# Reading the interface of a minibinder against a Bacillales integrase

The target is an integrase from Bacillales, possibly a single domain of it.

Target sequence: MRTVGIDIELKQTFTGVNLSYNFILNYIGYDVDRIEQAIKEMQAPVSLESYIKAFTIHELGHALDRKALMDSLTKTIEYHEMKKTHTIYEQYNDYTLLAMLIEEHQMNIGFEETAWANAAKLNLEYGIVDWESFEKVKDQGMSTYMDLYLKDMQQYNKLLAEQTGQIA

The site spans helices, strands and loops, offering nonpolar patches, exposed backbone and scattered charges. The binder is a 70-residue minibinder with four helices and a short strand near its C terminus.

Starting sequence: RRRRSRPSRRLLRRLRPLWVEQFGVEPNDDPSPPPIPEEYLRHPEFADLVARTRPGDLPEFMRAFIAPSR

The two are predicted to dock like this:
Amino acid sequence: MRTVGIDIELKQTFTGVNLSYNFILNYIGYDVDRIEQAIKEMQAPVSLESYIKAFTIHELGHALDRKALMDSLTKTIEYHEMKKTHTIYEQYNDYTLLAMLIEEHQMNIGFEETAWANAAKLNLEYGIVDWESFEKVKDQGMSTYMDLYLKDMQQYNKLLAEQTGQIA
Amino acid sequence: RRRRSRPSRRLLRRLRPLWVEQFGVEPNDDPSPPPIPEEYLRHPEFADLVARTRPGDLPEFMRAFIAPSR
Repeated sequence: MRTVGIDIELKQTFTGVNLSYNFILNYIGYDVDRIEQAIKEMQAPVSLESYIKAFTIHELGHALDRKALMDSLTKTIEYHEMKKTHTIYEQYNDYTLLAMLIEEHQMNIGFEETAWANAAKLNLEYGIVDWESFEKVKDQGMSTYMDLYLKDMQQYNKLLAEQTGQIA
Repeated sequence: RRRRSRPSRRLLRRLRPLWVEQFGVEPNDDPSPPPIPEEYLRHPEFADLVARTRPGDLPEFMRAFIAPSR
């Protein structure tokens, strides 16, 4: 995107993810249907303009971290293959497979933290979105990742307790 | 005539000028994935995975490499 010195394509997708960064193909995807719904889910509402500005610079934040995302390629393929070869029931009822999901959550949260840190630097430099709206969008985005992580951690702790109780 | 996706088209009409004016980028409506860059064909694990992927499954496969997945 020319105004921030990052030349990256913006491409329509149907992924069910509002905005996304594809680090293999190096583009920002947008899903219009998901964006429409996701704005309504905001706990602390913002304007459409502020929502799109904040999430667009967030995806640019991922693009700035592309090298680290590429370095994760082996792990990303490993997680993909596990999910392809196991049902959701198997993933959630085998503590070894669920541990792989937990590892993926931790990796994704780390990438999100870096992307939002990069987005904050872009906003400081270019003044793209007001800081109040930026923080509201960031908090919403991070809470989604934390909620998914916590749900899977709860199930993992349950399985671990059952395994330990059986052994003990 | 009348489209079932009318709300989505209305929203896209609002989004397009925002991206053009604020970021200097024209959104690309074509959902087809871009070609894989030549440098990634040098990753044997990735090249092998792409070669094993059925053509009809390729859009779903490319979703696995979106970061973040949310």

All structures and changes in binding described here come from computation, not experiment. Each variant is made from, and compared with, the current lead, initially the starting design.

## 1. W19L

Binder W19, in the first helix, rests against target L10, Y30 and I52 and hydrogen-bonds to T56. With leucine, predicted binding is greatly reduced, and the edit is dropped. The binder cannot be placed reliably, so its new contacts are unknown. Leucine probably fills too little space, and its side chain cannot donate the hydrogen bond.

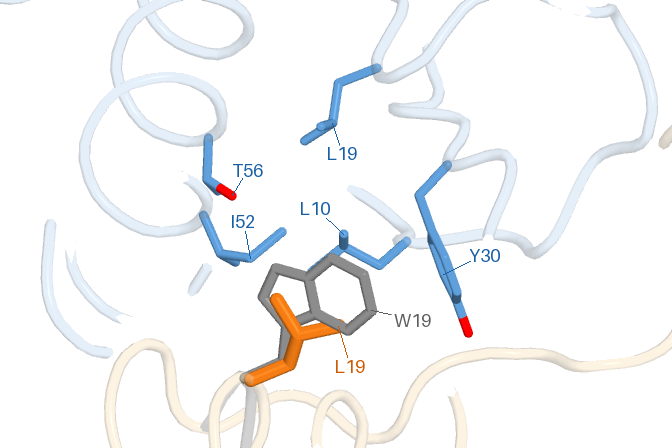
W19L near target L10, Y30, I52 and T56, with the old side chain gray, the new one orange and target residues blue. Only one of the repeated predictions is pictured each time, with dashes for its possible hydrogen bonds; the text goes by what most predictions agree on, which may be fewer bonds.

## 2. L15N, N28D and F65Y

Binder L15 touches target L48 and I52, loop residue N28 hydrogen-bonds to target E9, L10 and Q12, and F65 in the fourth helix contacts target I24, L73, T76 and I77. Predicted affinity decreases sharply, so the start remains the current lead.

N15 loses target L48, Y65 loses target L73, and D28 pairs with target K11 but approaches the negative E9. Added polarity at nonpolar patches or charge repulsion could be responsible; the effects cannot be separated.

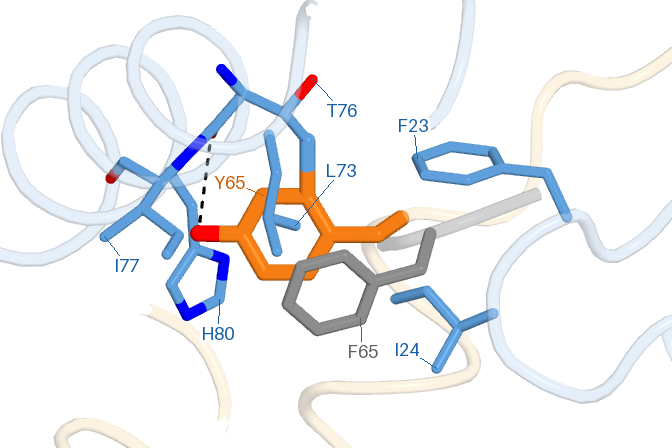
F65Y among target I24, L73, T76 and I77.

## 3. R4L

Binder R4, in the N-terminal loop, has no lasting contact with the target. Predicted binding is improved with leucine, and this variant becomes the current lead. L4 meets target F14 and V32, while binder S5 gains a hydrogen bond to target D33. Leucine likely helps by covering nonpolar surface that arginine leaves unused.

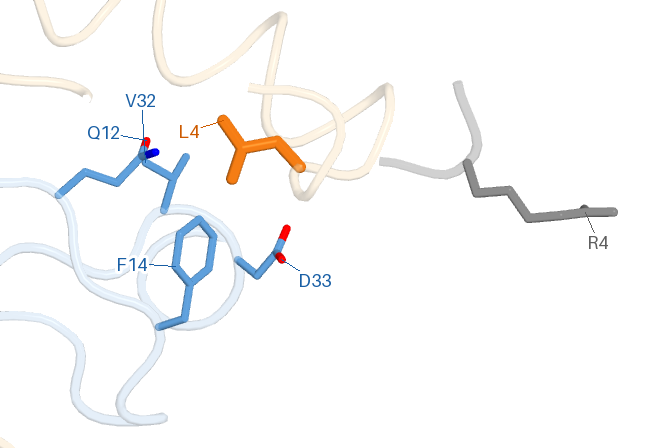
R4L near target F14 and V32, with the old binder overlaid on the new pose.

## 4. Y40P

In the second helix, binder Y40 lies against target R66 and M70 and hydrogen-bonds to R66. Proline is predicted to be advantageous and is carried forward. It contacts target I24 and M70, and binder E39 gains a salt bridge to target R66. The compact ring may fit this patch better while freeing the arginine for a charged partner.

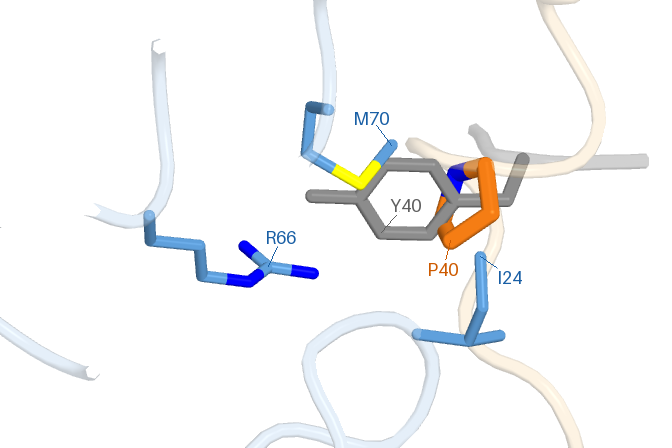
Y40P beside target I24, R66 and M70.

## 5. L12F, M62Q and R70V

Binder L12 touches target V32, and M62 covers target I24 and L25. The terminal R70 contacts target T144 and, through its backbone, N18. Predicted binding is essentially unchanged, and none of the edits is kept.

F12 adds target Y30 and V70 adds target F55, while Q62 only grazes the surface. Gains and losses may cancel, or each may be small.

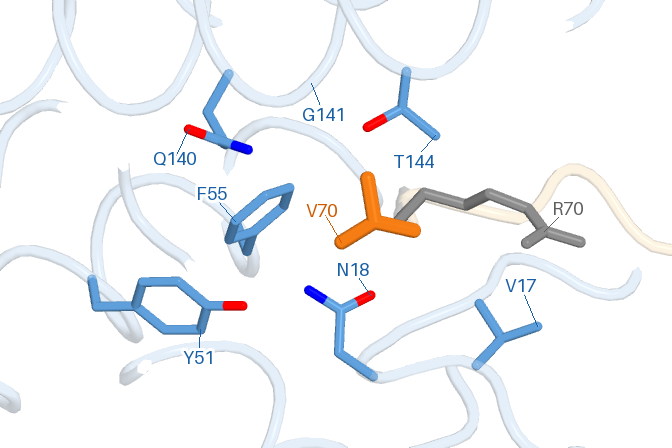
R70V near target N18, F55 and T144.

## 6. P7R

Binder P7, in the first helix, just brushes target E36. Arginine is predicted to be tolerated, without displacing the current lead. It lies against target E36 but also nears the positive K40, so repulsion may offset the added contact.

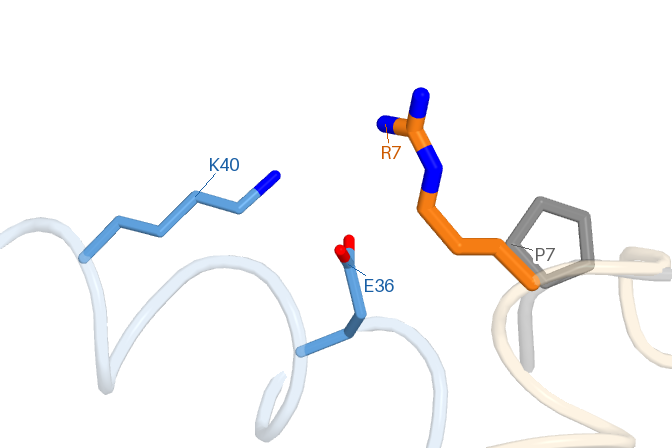
P7R with target E36 and K40.

## 7. Q22D

Binder Q22, late in the first helix, hydrogen-bonds to target K53 and, through its backbone, T3. Predicted affinity stays about level, so glutamine remains. Aspartate forms a salt bridge with target K53 but sits near E49, plausibly balancing attraction with repulsion.

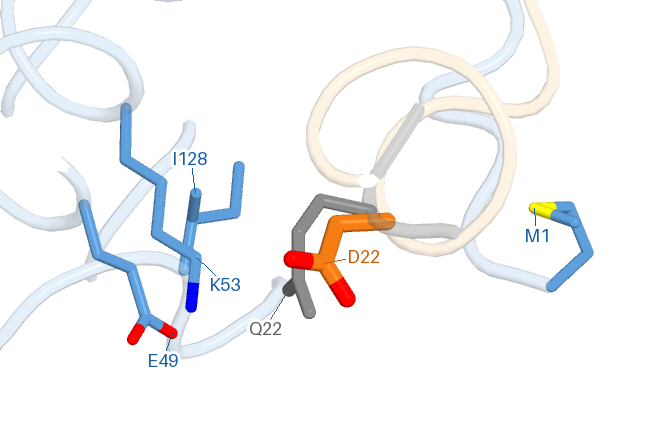
Q22D near target E49 and K53.

## 8. P40N

Binder P40 sits on target I24 and M70. Asparagine is predicted to be damaging, and proline stays. N40 hydrogen-bonds to the backbone of target I24 but gives up both packing contacts, and binder F46 loses target I77. As with tyrosine, a hydrogen bond here seems worth less than a close nonpolar fit.

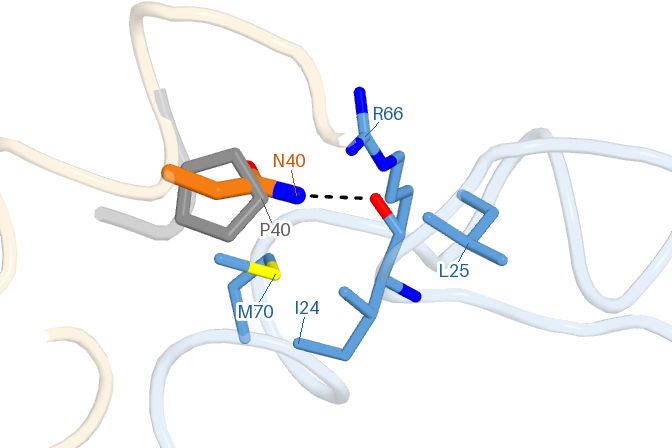
P40N beside target I24 and M70.

## 9. W19S

Binder W19 still spans target L10, Y30 and I52 and bonds to T56. Serine brings a large decrease in predicted affinity and is discarded. It scarcely reaches target L10, and binder L4 loses its packing too. Both smaller replacements, one nonpolar and one polar, point to a need for tryptophan's broad ring.

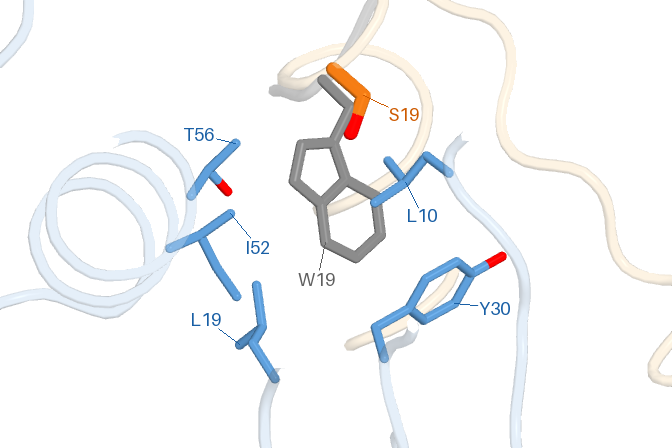
W19S among target L10, Y30, I52 and T56.

## 10. P33L

Binder P33, in the long loop after the first helix, makes only glancing contact with target K11. Predicted affinity increases, and leucine joins the current lead. L33 reaches target L25, probably extending the nonpolar interface. Contacts also shift around the binder's C terminus, so the benefit may not be wholly local.

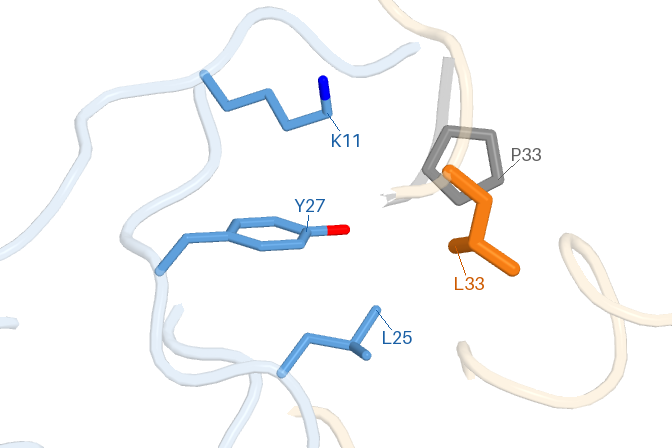
P33L near target K11, L25 and Y27.

## 11. R70N

In the current lead, binder R70 only skims target V17 and Y145. Asparagine leaves predicted binding about the same and is not adopted. N70 hydrogen-bonds to target T144 and, through its backbone, to N18 and R34. At a chain end, such bonds may do little more than replace bonds to water.

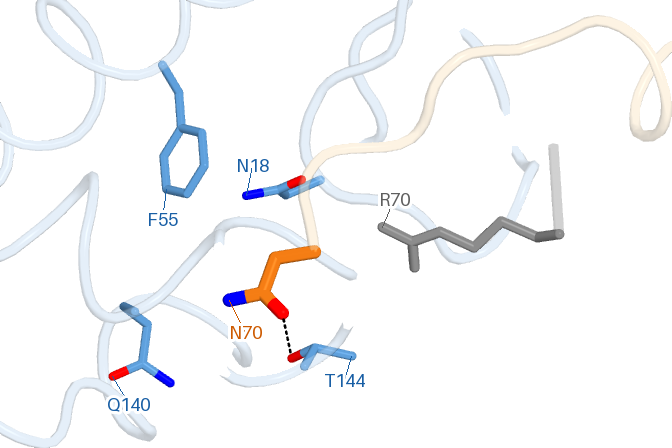
R70N near target N18 and T144, with the old binder overlaid on the new pose.

## 12. L18I

Binder L18, in the first helix, leans on target E49 and I52. Predicted binding is effectively unchanged, so leucine stays. Isoleucine touches the same pair, suggesting that the position is insensitive to side-chain branching.

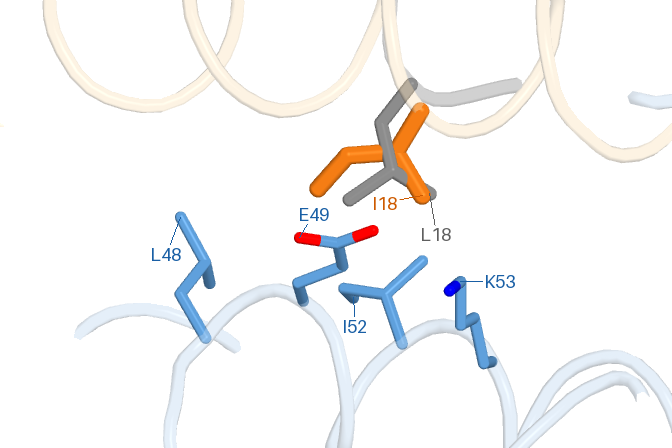
L18I beside target E49 and I52.

## 13. D29H

Binder D29, in the long loop, hydrogen-bonds to target Y30 and uses its backbone to bond to Q12. Histidine is predicted to be tolerated, but is not retained. The backbone bond survives and the bond to target Y30 disappears, which suggests the latter contributes little.

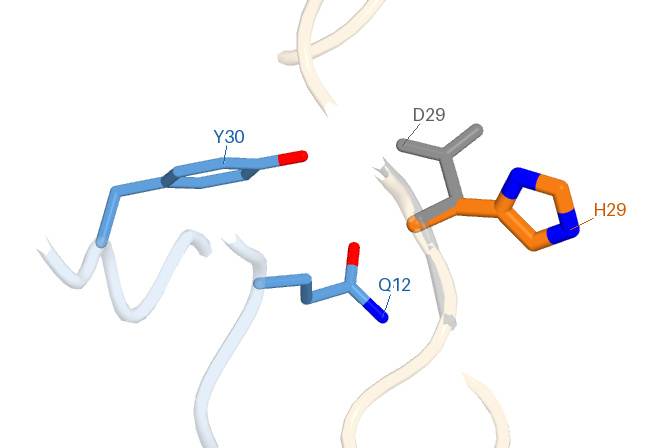
D29H with target Q12 and Y30.

## 14. R2Q

Near the N terminus, binder R2 rests on target F14. Predicted affinity hardly moves, and the current lead stands. Glutamine makes the same contact, which apparently needs no positive charge.

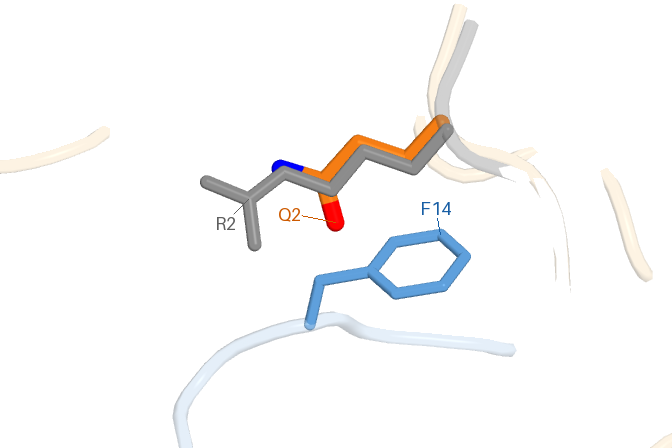
R2Q beside target F14.

## 15. D29P, F61L and R70N

Binder D29 bonds to target Q12 and Y30. F61, in the fourth helix, lightly touches target H80, as R70 does target V17 and Y145. Together the edits improve predicted binding, and all three are carried forward.

P29 loses the hydrogen bonds, L61 settles against target H80, and N70 bonds to target N18, R34 and T144. R70N alone is neutral, so the gain probably involves the other edits or the combination. Proline may stiffen the loop and leucine may fit better, but neither is tested alone.

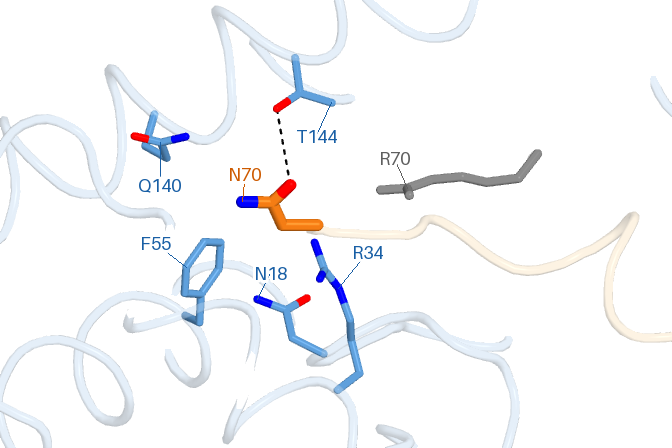
R70N near target N18, R34 and T144, with the old binder overlaid on the new pose.

## 16. L18K

Binder L18 now contacts only target E49. With lysine, predicted binding shows no clear change, and the edit is set aside. K18 lies along target E49 and I52 and forms a salt bridge with E49. The cost of shedding water from both charges may absorb the benefit.

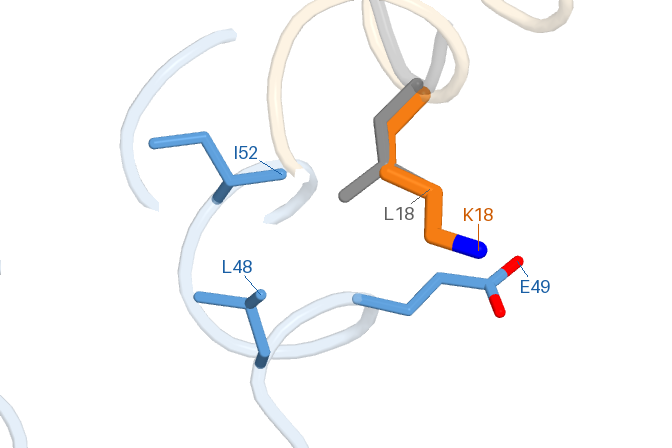
L18K near target L48, E49 and I52.

## 17. P35M

Binder P35, in the long loop, is at the edge of contact with target L25. Methionine is predicted to be neutral, so proline remains. The longer side chain engages that leucine no better and probably buries little extra surface.

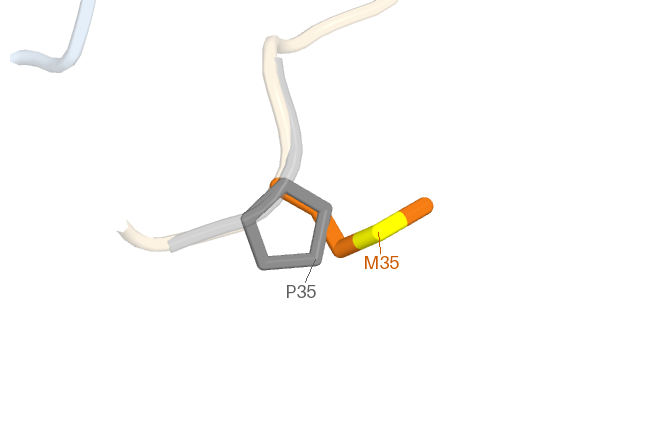
P35M, with no target residue near enough to draw.

## 18. S5K

Binder S5, just before the first helix, hydrogen-bonds to target D33. Predicted affinity is similar with lysine, and serine is kept. K5 lies against that aspartate without forming a salt bridge, apparently trading one modest contact for another.

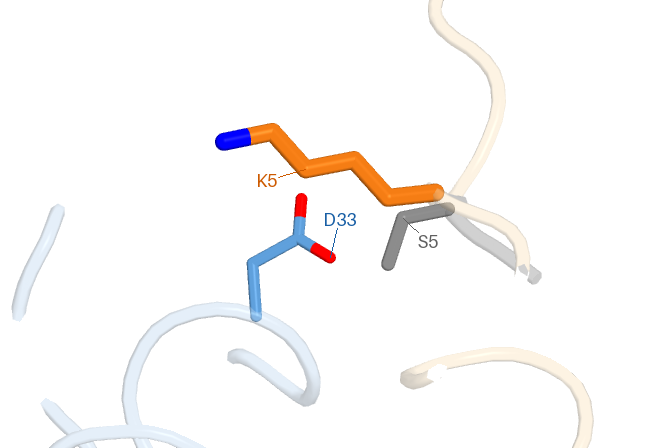
S5K beside target D33.

## The final design and what the target wants

The best design is variant 15, carrying R4L, D29P, P33L, Y40P, F61L and R70N. Its predicted binding is greatly improved over the start, and its interface is modelled with confidence.

Final sequence: RRRLSRPSRRLLRRLRPLWVEQFGVEPNPDPSLPPIPEEPLRHPEFADLVARTRPGDLPELMRAFIAPSN

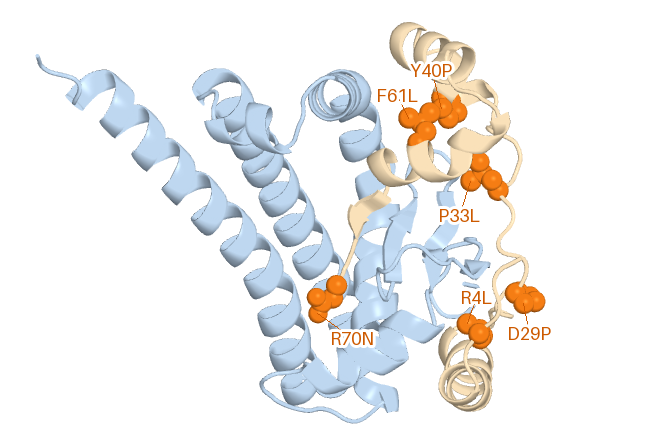
The final complex, with the target pale blue, the binder pale orange and side chains that differ from the start as orange spheres.

The predictions most clearly favor keeping tryptophan at binder position 19, against target L10, Y30, I52 and T56. They also favor leucine at 4 for target F14 and V32, leucine at 33 for target L25, and proline at 40 for target I24 and M70. Binder P29, L61 and N70 are supported only as a group.

Binder L11, L15, F23 and F65 supply further nonpolar packing in the model, and N28 and A67 pair with target backbone, though their individual contributions are not isolated. Binder positions 2, 5, 7, 18, 22 and 35 accept the replacements tried.

The predictions argue against shrinking binder W19, placing a small polar residue at 40, or combining L15N, N28D and F65Y. New salt bridges and hydrogen bonds alone bring no clear predicted gain, whereas every single edit that improves predicted binding adds nonpolar contact.